User: The target is a SiaC family regulatory phosphoprotein domain-containing protein from Microscilla: MQNLIIYPQKDTPFVSFNATNHTLEISGESYHEHHEEFYRRVLDWLQQYVEEVQNDVTFIFRMTYFNTRTRFAFLEILQTLERLHANKGLLKQVIWYYDDDELEESGEFYQDQFIQLPFVLFEYPRGVHSFGLNS
The starting design is a 90-residue minibinder: MDLTPEEQREHDAIMRPILIPQRAEAYRQYQELPEKLSPGSRAALDEEFMEAYRRALTTDSVNDLKLAVIVMFDLLYIFSKRLAREEAAQ

Backbone model:
């Protein structure tokens, strides 16, 4: 299965779904008002991937901001991973990175909604220069 | 989770009467939020919450209703914590 790489735009995130090493990551900002086509592409790929994969899978959220429409998409992603884990036992870890309190609170909320998933939260350093935030 | 069509209907019939009161409770909590949030925080909450609520009112899908209720409570939780932080910073 081919990797899914979608480079970030101003209001859509970076997607790096590696089907060779089985590490799937979505990162950055997501607030596009008309992102149904974007997340349909992401979810279609993921739904096919979880049917075909035979290796342990790690899924990483490394977001800095996302809106209500993205929250729905993330719930659908997590429902897909829940089916992978229930059907094949191949979900090794969901990792939710956060750099502020509200991101942490969202991660805790998703973790509580998906109690059967191996789901951990990590704070990562808010390096002022890690994302060019002071430029 | 591969439910038969009959199993899915039975699950939906159990879940819908649970979710409708939860939707109503989330909206009641939203209406009761104090106006003390900063104007920017309040405007963002109004827009984001109402988008989820409109989806919860218009969907035919029990799964979509479930997701919308989850999003509504997520937003209420986040903004209640924001209010607490704004008050602590005074």
């Amino acid at each position: 299965m081919q990797n899914l790489i979608i480079y970030p735009q101003k209001d859509t995130p970076f997607v790096s779904f590696n089907a060779t090493n089985h590490t799937l990551e979505i990162s950055g900002e997501s607030y596009h008002e008309h992102h149904e086509e974007f997340y349909r592409r992401v979810l279609d790929w993921l739904q096919q991937y979880v049917e075909e994969v035979q290796n342990d899978v790690t899924f990483i959220f490394r977001m800095t901001y996302f809106n209500t429409r993205t929250r729905f998409a993330f719930l659908e992603i997590l429902q897909t991973l829940e089916r992978l884990h229930a059907n094949k036992g191949l979900l090794k870890q969901v990792i939710w990175y956060y750099d502020d309190d509200e991101l942490e609170e969202s991660g805790e909320f998703y973790q509580d909604q998906f109690i059967q998933l191996p789901f951990v939260l990590f704070e990562y350093p808010r390096g002022v220069h890690s994302f060019g935030l002071n430029s | 989770m591969d439910l038969t069509p009959e199993e899915q209907r039975e699950h939906d019939a159990i879940m819908r009467p649970i979710l409708i009161p939860q939707r109503a409770e989330a909206y009641r909590q939203y209406q009761e939020l104090p106006e003390k949030l900063s104007p920017g925080s309040r405007a963002a909450l109004d827009e984001e919450f109402m988008e989820a609520y409109r989806r919860a009112l218009t969907t035919d899908s029990v799964n979509d209703l479930k997701l919308a209720v989850i999003v509504m409570f997520d937003l209420l939780y986040i903004f209640s914590k924001r209010l607490a932080r704004e008050e602590a910073a005074q």
Where do they meet?

Advisor: The binder's second and third helices lie across a mostly helical target surface. Target Phe72, Leu75 and Phe109 form a hydrophobic patch beside Thr68, Arg69 and Arg71, with acidic Glu102 and Glu105 toward one end. Every structure and outcome here is a computational prediction, not an assay result.

User: The first step is N63R+I78Y+K81R, in the third helix. Binder Asn63 hydrogen-bonds to target Gln79, Ile78 touches target Glu102 and Glu105, and Lys81 touches Glu105. What happens?

Advisor: This is predicted to be very damaging. The binder sits differently: Arg63 reaches target Glu82, Gln113 and Phe114, Tyr78 meets target Leu133, and Arg81 has no lasting partner. The larger side chains may not fit the original arrangement.

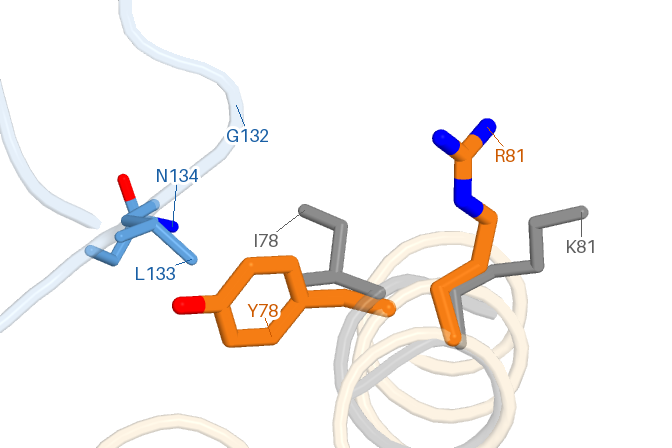
I78Y and K81R near target Gly132, Leu133 and Asn134, with the old binder overlaid on the new pose, old side chains gray, new ones orange and target residues blue. Here and below, any dashes link polar atoms that lie close in one sampled model; the description keeps to bonds found in a majority of the models.

User: What about R55G+L75I+R82Q? Binder Arg55 rests on target Phe72, binder Leu75 touches target Arg71, and binder Arg82 pairs with target Glu102.

Advisor: The swaps are predicted to impair binding severely, leaving no reliable placement. Glycine offers Phe72 no side chain and glutamine cannot form a salt bridge, so either could contribute.

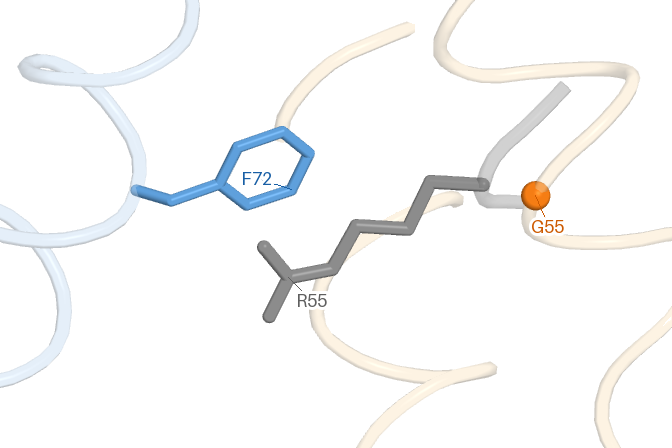
R55G beside target Phe72.

User: R55V+V71K changes that Phe72 contact along with binder Val71, which lies against target Arg71 and Phe72. How does it fare?

Advisor: It is predicted to be very harmful, and the complex becomes uncertain. Lysine probably suits this spot poorly, bringing positive charge between an arginine and an aromatic ring.

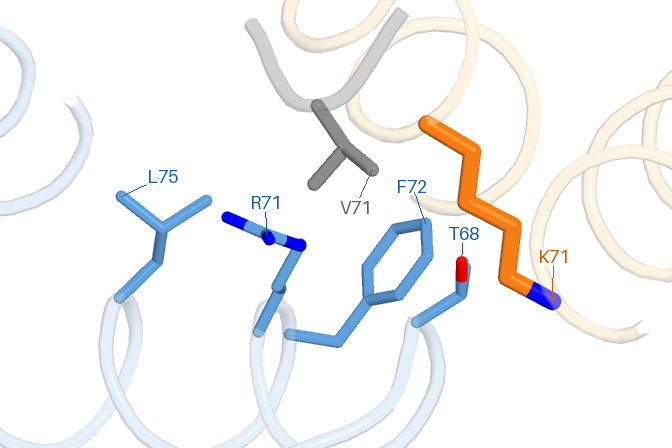
V71K overlaid on the earlier pose, with target Thr68, Arg71, Phe72 and Leu75.

User: And E51T+A52S+V71I? Besides Val71, this changes binder Glu51, which touches target Thr68 and pairs with Arg69, and Ala52, which touches target Phe72.

Advisor: Heavy damage is predicted, with no dependable binding mode. Threonine gives up the salt bridge, while serine and isoleucine may disturb the close fit around Phe72.

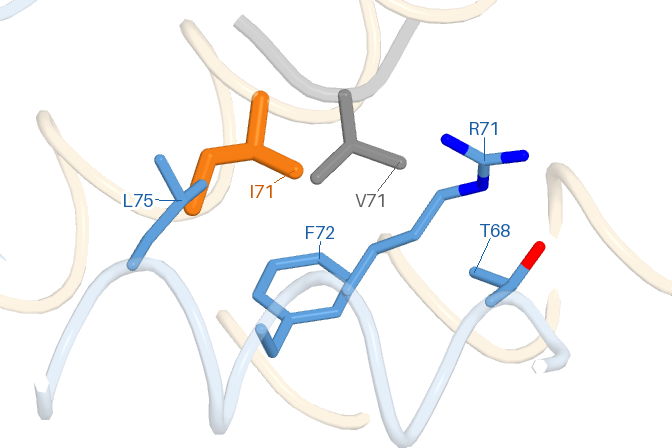
V71I overlaid on the earlier pose, with target Thr68, Arg71, Phe72 and Leu75.

User: K81P+R82Y replaces the binder residues facing target Glu105 and Glu102. What follows?

Advisor: The pair is predicted to impair binding greatly, and no clear pose emerges. Positive charge disappears opposite an acidic patch, and proline likely disrupts the third helix.

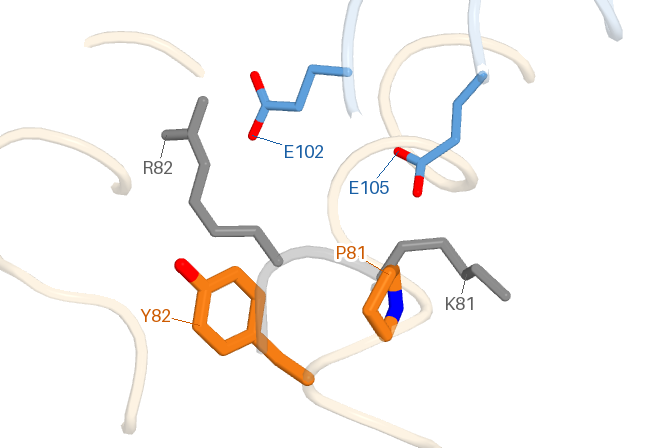
K81P and R82Y overlaid on the earlier pose, with target Glu102 and Glu105.

User: D2E+A44D alters a loop residue and a second-helix residue, neither in regular contact with the target. Does it matter?

Advisor: It is predicted to be very damaging. The new residues make no lasting contact either, yet binder Asn63 loses target Gln79, Leu67 loses Phe72, and Ile70 loses target Leu75. Binder Asp74 also sits near the like-charged target Glu105. The contacts do not explain why these swaps cause that shift.

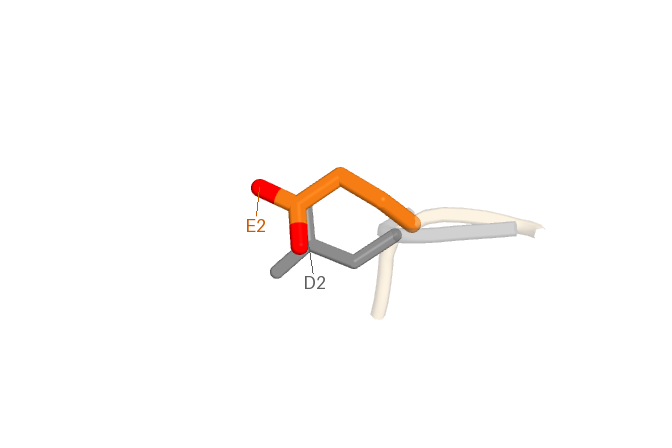
D2E with the old binder overlaid on the new pose and no target residue close enough to draw.

User: What of N63T+I78Q, at the binder positions touching target Gln79 and the Glu102 and Glu105 pair?

Advisor: Serious harm is predicted. Thr63 only grazes Gln79, Gln78 only brushes its target neighbors, and binder Leu67, Ile70 and Val71 each lose contact with part of the site. Threonine may be too short for the hydrogen bond, and glutamine may pack less well than isoleucine.

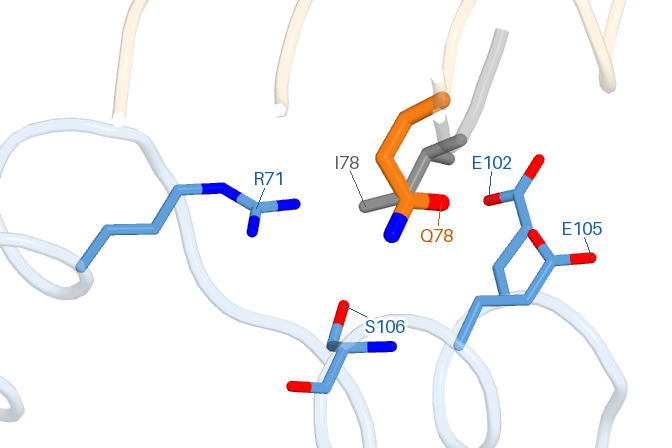
I78Q with target Arg71, Glu102, Glu105 and Ser106.

User: Next is L67V+A68Y. Binder Leu67 touches target Phe72 and Leu75, and Ala68 touches Phe72.

Advisor: This is predicted to impair binding sharply, with no trustworthy placement. Valine shortens a hydrophobic contact, while tyrosine probably crowds a space that fits alanine.

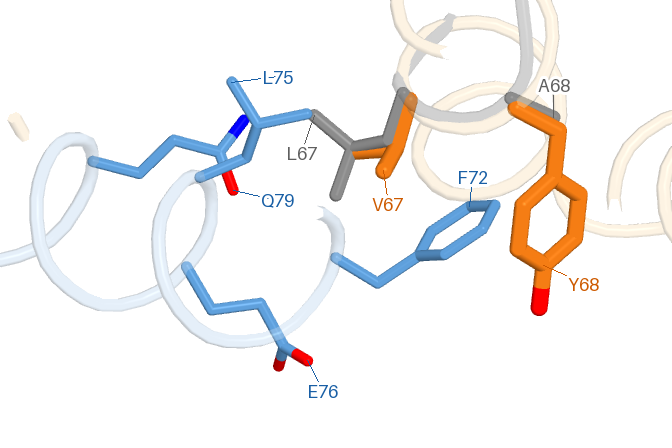
L67V and A68Y overlaid on the earlier pose, with target Phe72, Leu75, Glu76 and Gln79.

User: How about E51Q+I70W+R85H? Binder Glu51 pairs with target Arg69, Ile70 nestles among target Leu75, Phe109 and Gln113, and Arg85 pairs with target Glu102 and Glu105.

Advisor: The step is predicted to be highly damaging, and the binder's position is unresolved. Charge pairing is probably lost at both sites, and tryptophan may overfill the hydrophobic patch.

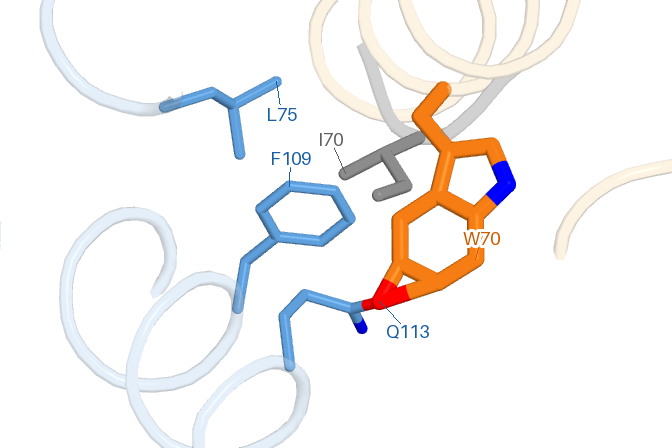
I70W with target Leu75, Phe109 and Gln113.

User: R55D+R82F again changes the arginines meeting target Phe72 and Glu102. What is the result?

Advisor: It is predicted to be very harmful, yielding no convincing complex. Short, charged aspartate likely covers Phe72 poorly, and phenylalanine cannot pair with Glu102.

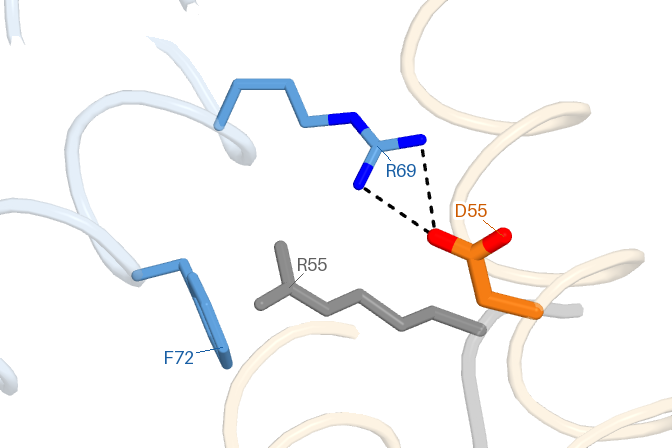
R55D with target Arg69 and Phe72.

User: And E48D+L67P? Binder Glu48 hydrogen-bonds to the side chain and backbone of target Thr68, while Leu67 covers target Phe72 and Leu75.

Advisor: Binding is predicted to be badly impaired, with no settled pose. Aspartate may fall short of Thr68, but a mid-helix proline could be enough on its own.

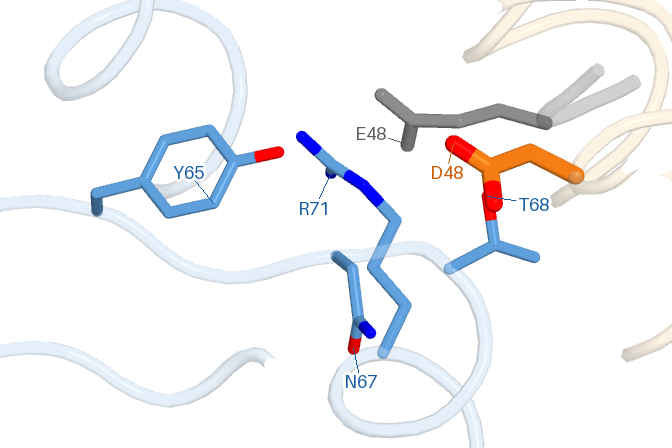
E48D with target Tyr65, Asn67, Thr68 and Arg71.

User: What about R55Y+D74N+L75Y? Binder Arg55 touches target Phe72, Asp74 pairs with target Arg71 and touches Phe109, and binder Leu75 touches Arg71.

Advisor: These swaps are predicted to be tolerated, about level with the parent sequence, which stays unchanged. Tyr55 keeps the Phe72 contact, and Asn74 hydrogen-bonds to Arg71 while still touching Phe109. Tyr75 hydrogen-bonds to target Thr68 and Arg71, and binder Tyr77 to target Glu108. The new bonds may offset the lost salt bridge, and position 55 seems to accept a large side chain able to cover a ring.

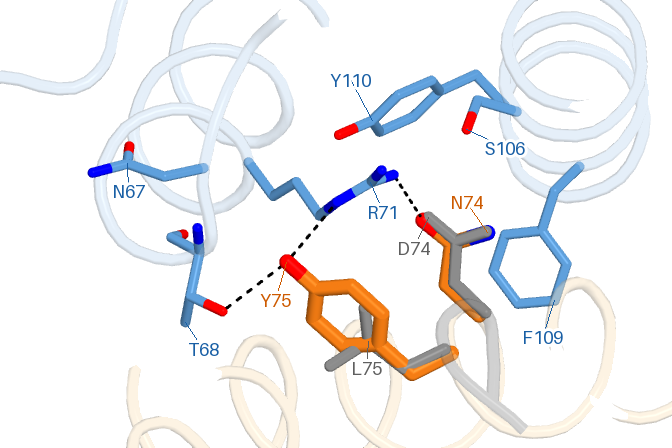
D74N and L75Y with target Thr68, Arg71 and Phe109 among the residues drawn.

User: A52G+L67Q changes two binder residues touching target Phe72, with Leu67 also reaching target Leu75. How does that go?

Advisor: Severe damage is predicted, and the placement is unreliable. Both swaps reduce nonpolar cover, which this patch probably needs.

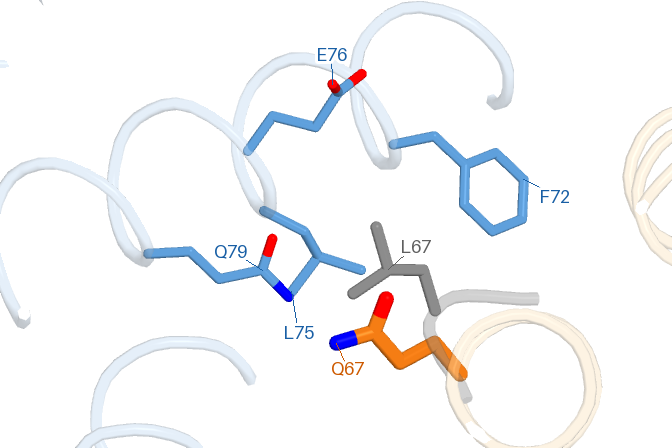
L67Q with target Phe72, Leu75, Glu76 and Gln79.

User: Then E48L+L75D, where binder Glu48 bonds to target Thr68 and binder Leu75 lies against target Arg71?

Advisor: It is predicted to be very harmful, with no well-defined complex. Leucine's side chain cannot hydrogen-bond, and aspartate may lack the bulk that leucine or tyrosine supplies at 75.

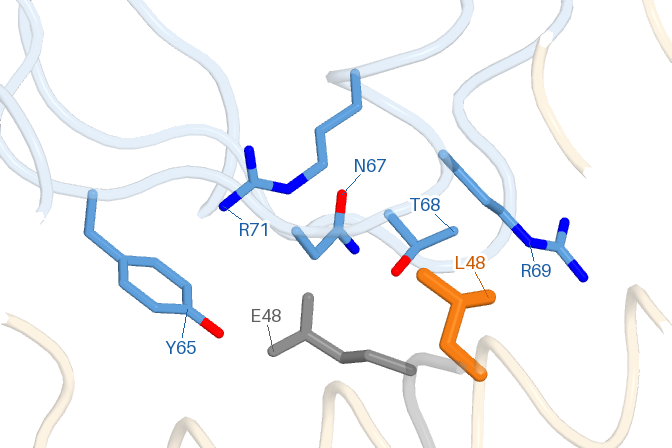
E48L overlaid on the earlier pose, with target Tyr65, Asn67, Thr68, Arg69 and Arg71.

User: What does S38L+E48Q+D74E do? Binder Ser38 is in a loop without a regular target partner, Glu48 holds target Thr68, and Asp74 meets target Arg71 and Phe109.

Advisor: The combination is predicted to impair binding strongly, leaving the pose in doubt. Losing the charge at 48 may matter, but these swaps cannot be judged separately here.

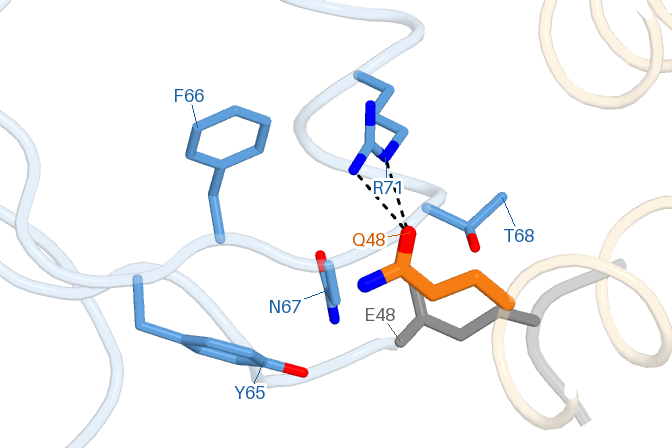
E48Q with target Tyr65, Phe66, Asn67, Thr68 and Arg71.

User: And N63Q+D74E? Binder Asn63 bonds to target Gln79, and Asp74 meets target Arg71 and Phe109.

Advisor: This is predicted to improve binding and becomes the parent sequence. Gln63 keeps the Gln79 bond. Glu74 keeps both partners and adds hydrogen bonds to target Ser106 and Tyr110, plausibly through its longer reach. Binder Glu48 trades a bond to Thr68's backbone for a salt bridge with Arg71, Leu67 reaches target Glu76, and Tyr77 bonds to target Glu108. Neither swap is tested alone, but the previous step's loss now seems more likely to involve S38L or E48Q.

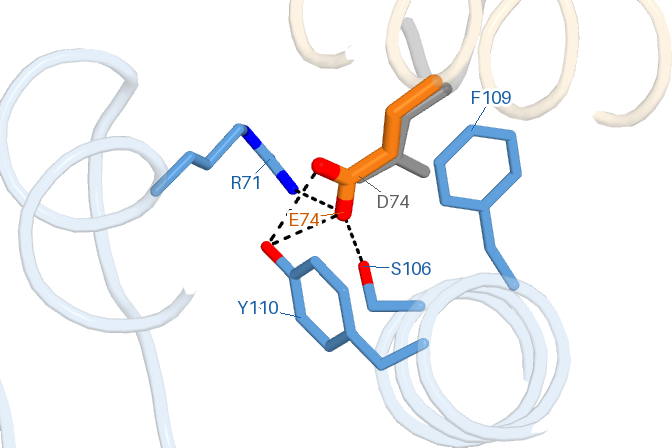
D74E with target Arg71, Ser106, Phe109 and Tyr110.

User: On that parent sequence, what about P21A+K66Y+E87L? Binder Pro21 is in the first helix, Lys66 and Glu87 are in the third, and none consistently touches the target.

Advisor: The step is predicted to be advantageous, and all three swaps carry forward. Tyr66 lightly brushes target Gln79 and Gln113, while Ala21 and Leu87 have no lasting partners. Alanine may steady the first helix, but the contacts explain little.

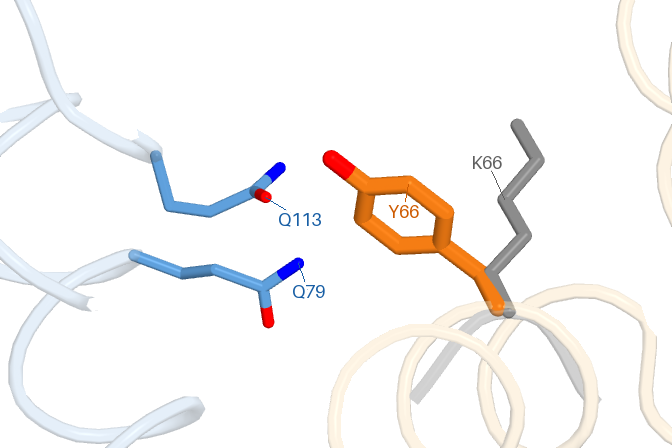
K66Y with target Gln79 and Gln113.

User: How does D2L+P34R fare? Binder Asp2 now just grazes target Asn87, and Pro34, in the first helix, has no regular target contact.

Advisor: It is predicted to be helpful and joins the parent sequence. Neither new residue holds a target contact. Binder Glu48 gains contact with target Asn67 and loses its salt bridge to Arg71. The benefit may be indirect, perhaps through the binder's own fold.

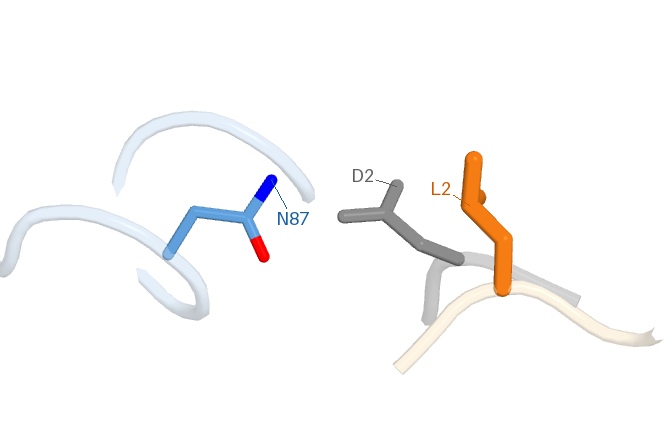
D2L with target Asn87.

User: What about E74D+K81E+R82A? Binder Glu74 engages target Arg71, Ser106, Phe109 and Tyr110, while Lys81 and Arg82 meet target Glu105 and Glu102.

Advisor: This is predicted to be very damaging, with no credible placement. Aspartate shortens the reach at 74, Glu81 likely repels Glu105, and alanine removes the Glu102 salt bridge.

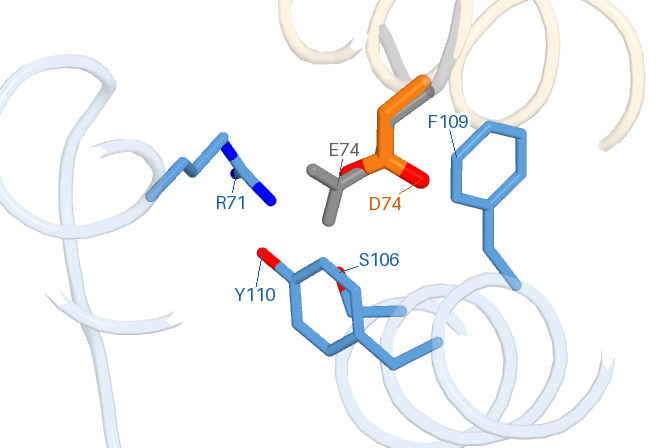
E74D overlaid on the earlier pose, with target Arg71, Ser106, Phe109 and Tyr110.

User: Which design is best overall?

Advisor: The one carrying D2L+P21A+P34R+N63Q+K66Y+D74E+E87L is predicted to bind far better than the start, with a confidently modelled interface: MLLTPEEQREHDAIMRPILIAQRAEAYRQYQELREKLSPGSRAALDEEFMEAYRRALTTDSVQDLYLAVIVMFELLYIFSKRLARELAAQ

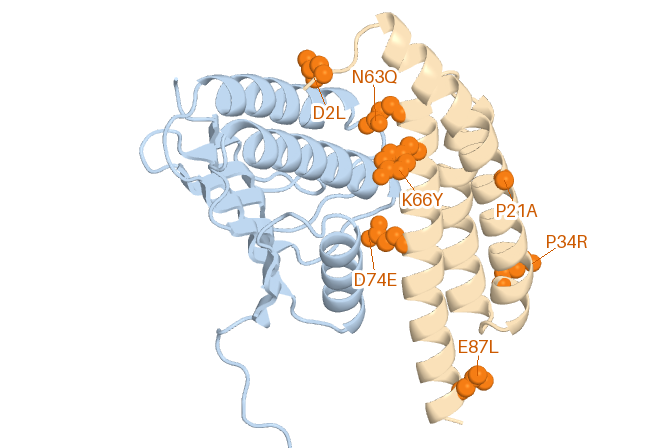
The whole final complex, with the target pale blue, the binder pale orange and side chains that differ from the start as orange spheres.

User: So what does this target want from a binder?

Advisor: The predictions favor a close hydrophobic fit ringed by matched polar groups, though the swaps come in groups, so individual preferences are inferences. Binder Ala52, Leu67, Ala68, Ile70 and Val71 cover target Phe72, Leu75 and Phe109, with the alanines apparently best kept small. Large side chains suit binder positions 55 and 75: arginine or tyrosine against Phe72, and leucine or tyrosine against target Arg71.

Around that core, the predictions favor binder Glu48 at target Thr68, Glu51 at Arg69, and Glu74 reaching Arg71, Ser106 and Tyr110. In the final model, binder Gln63, Tyr66 and Tyr77 hydrogen-bond to target Gln79, Gln113 and Glu108, respectively. Binder Ile78 and the positively charged Lys81, Arg82 and Arg85 suit target Glu102 and Glu105.

The predictions argue against proline in the third helix, polar or oversized residues in the core, and removing or reversing the charges that face the acidic patch. Positions away from the interface also deserve care, since swaps there shift predicted binding in both directions.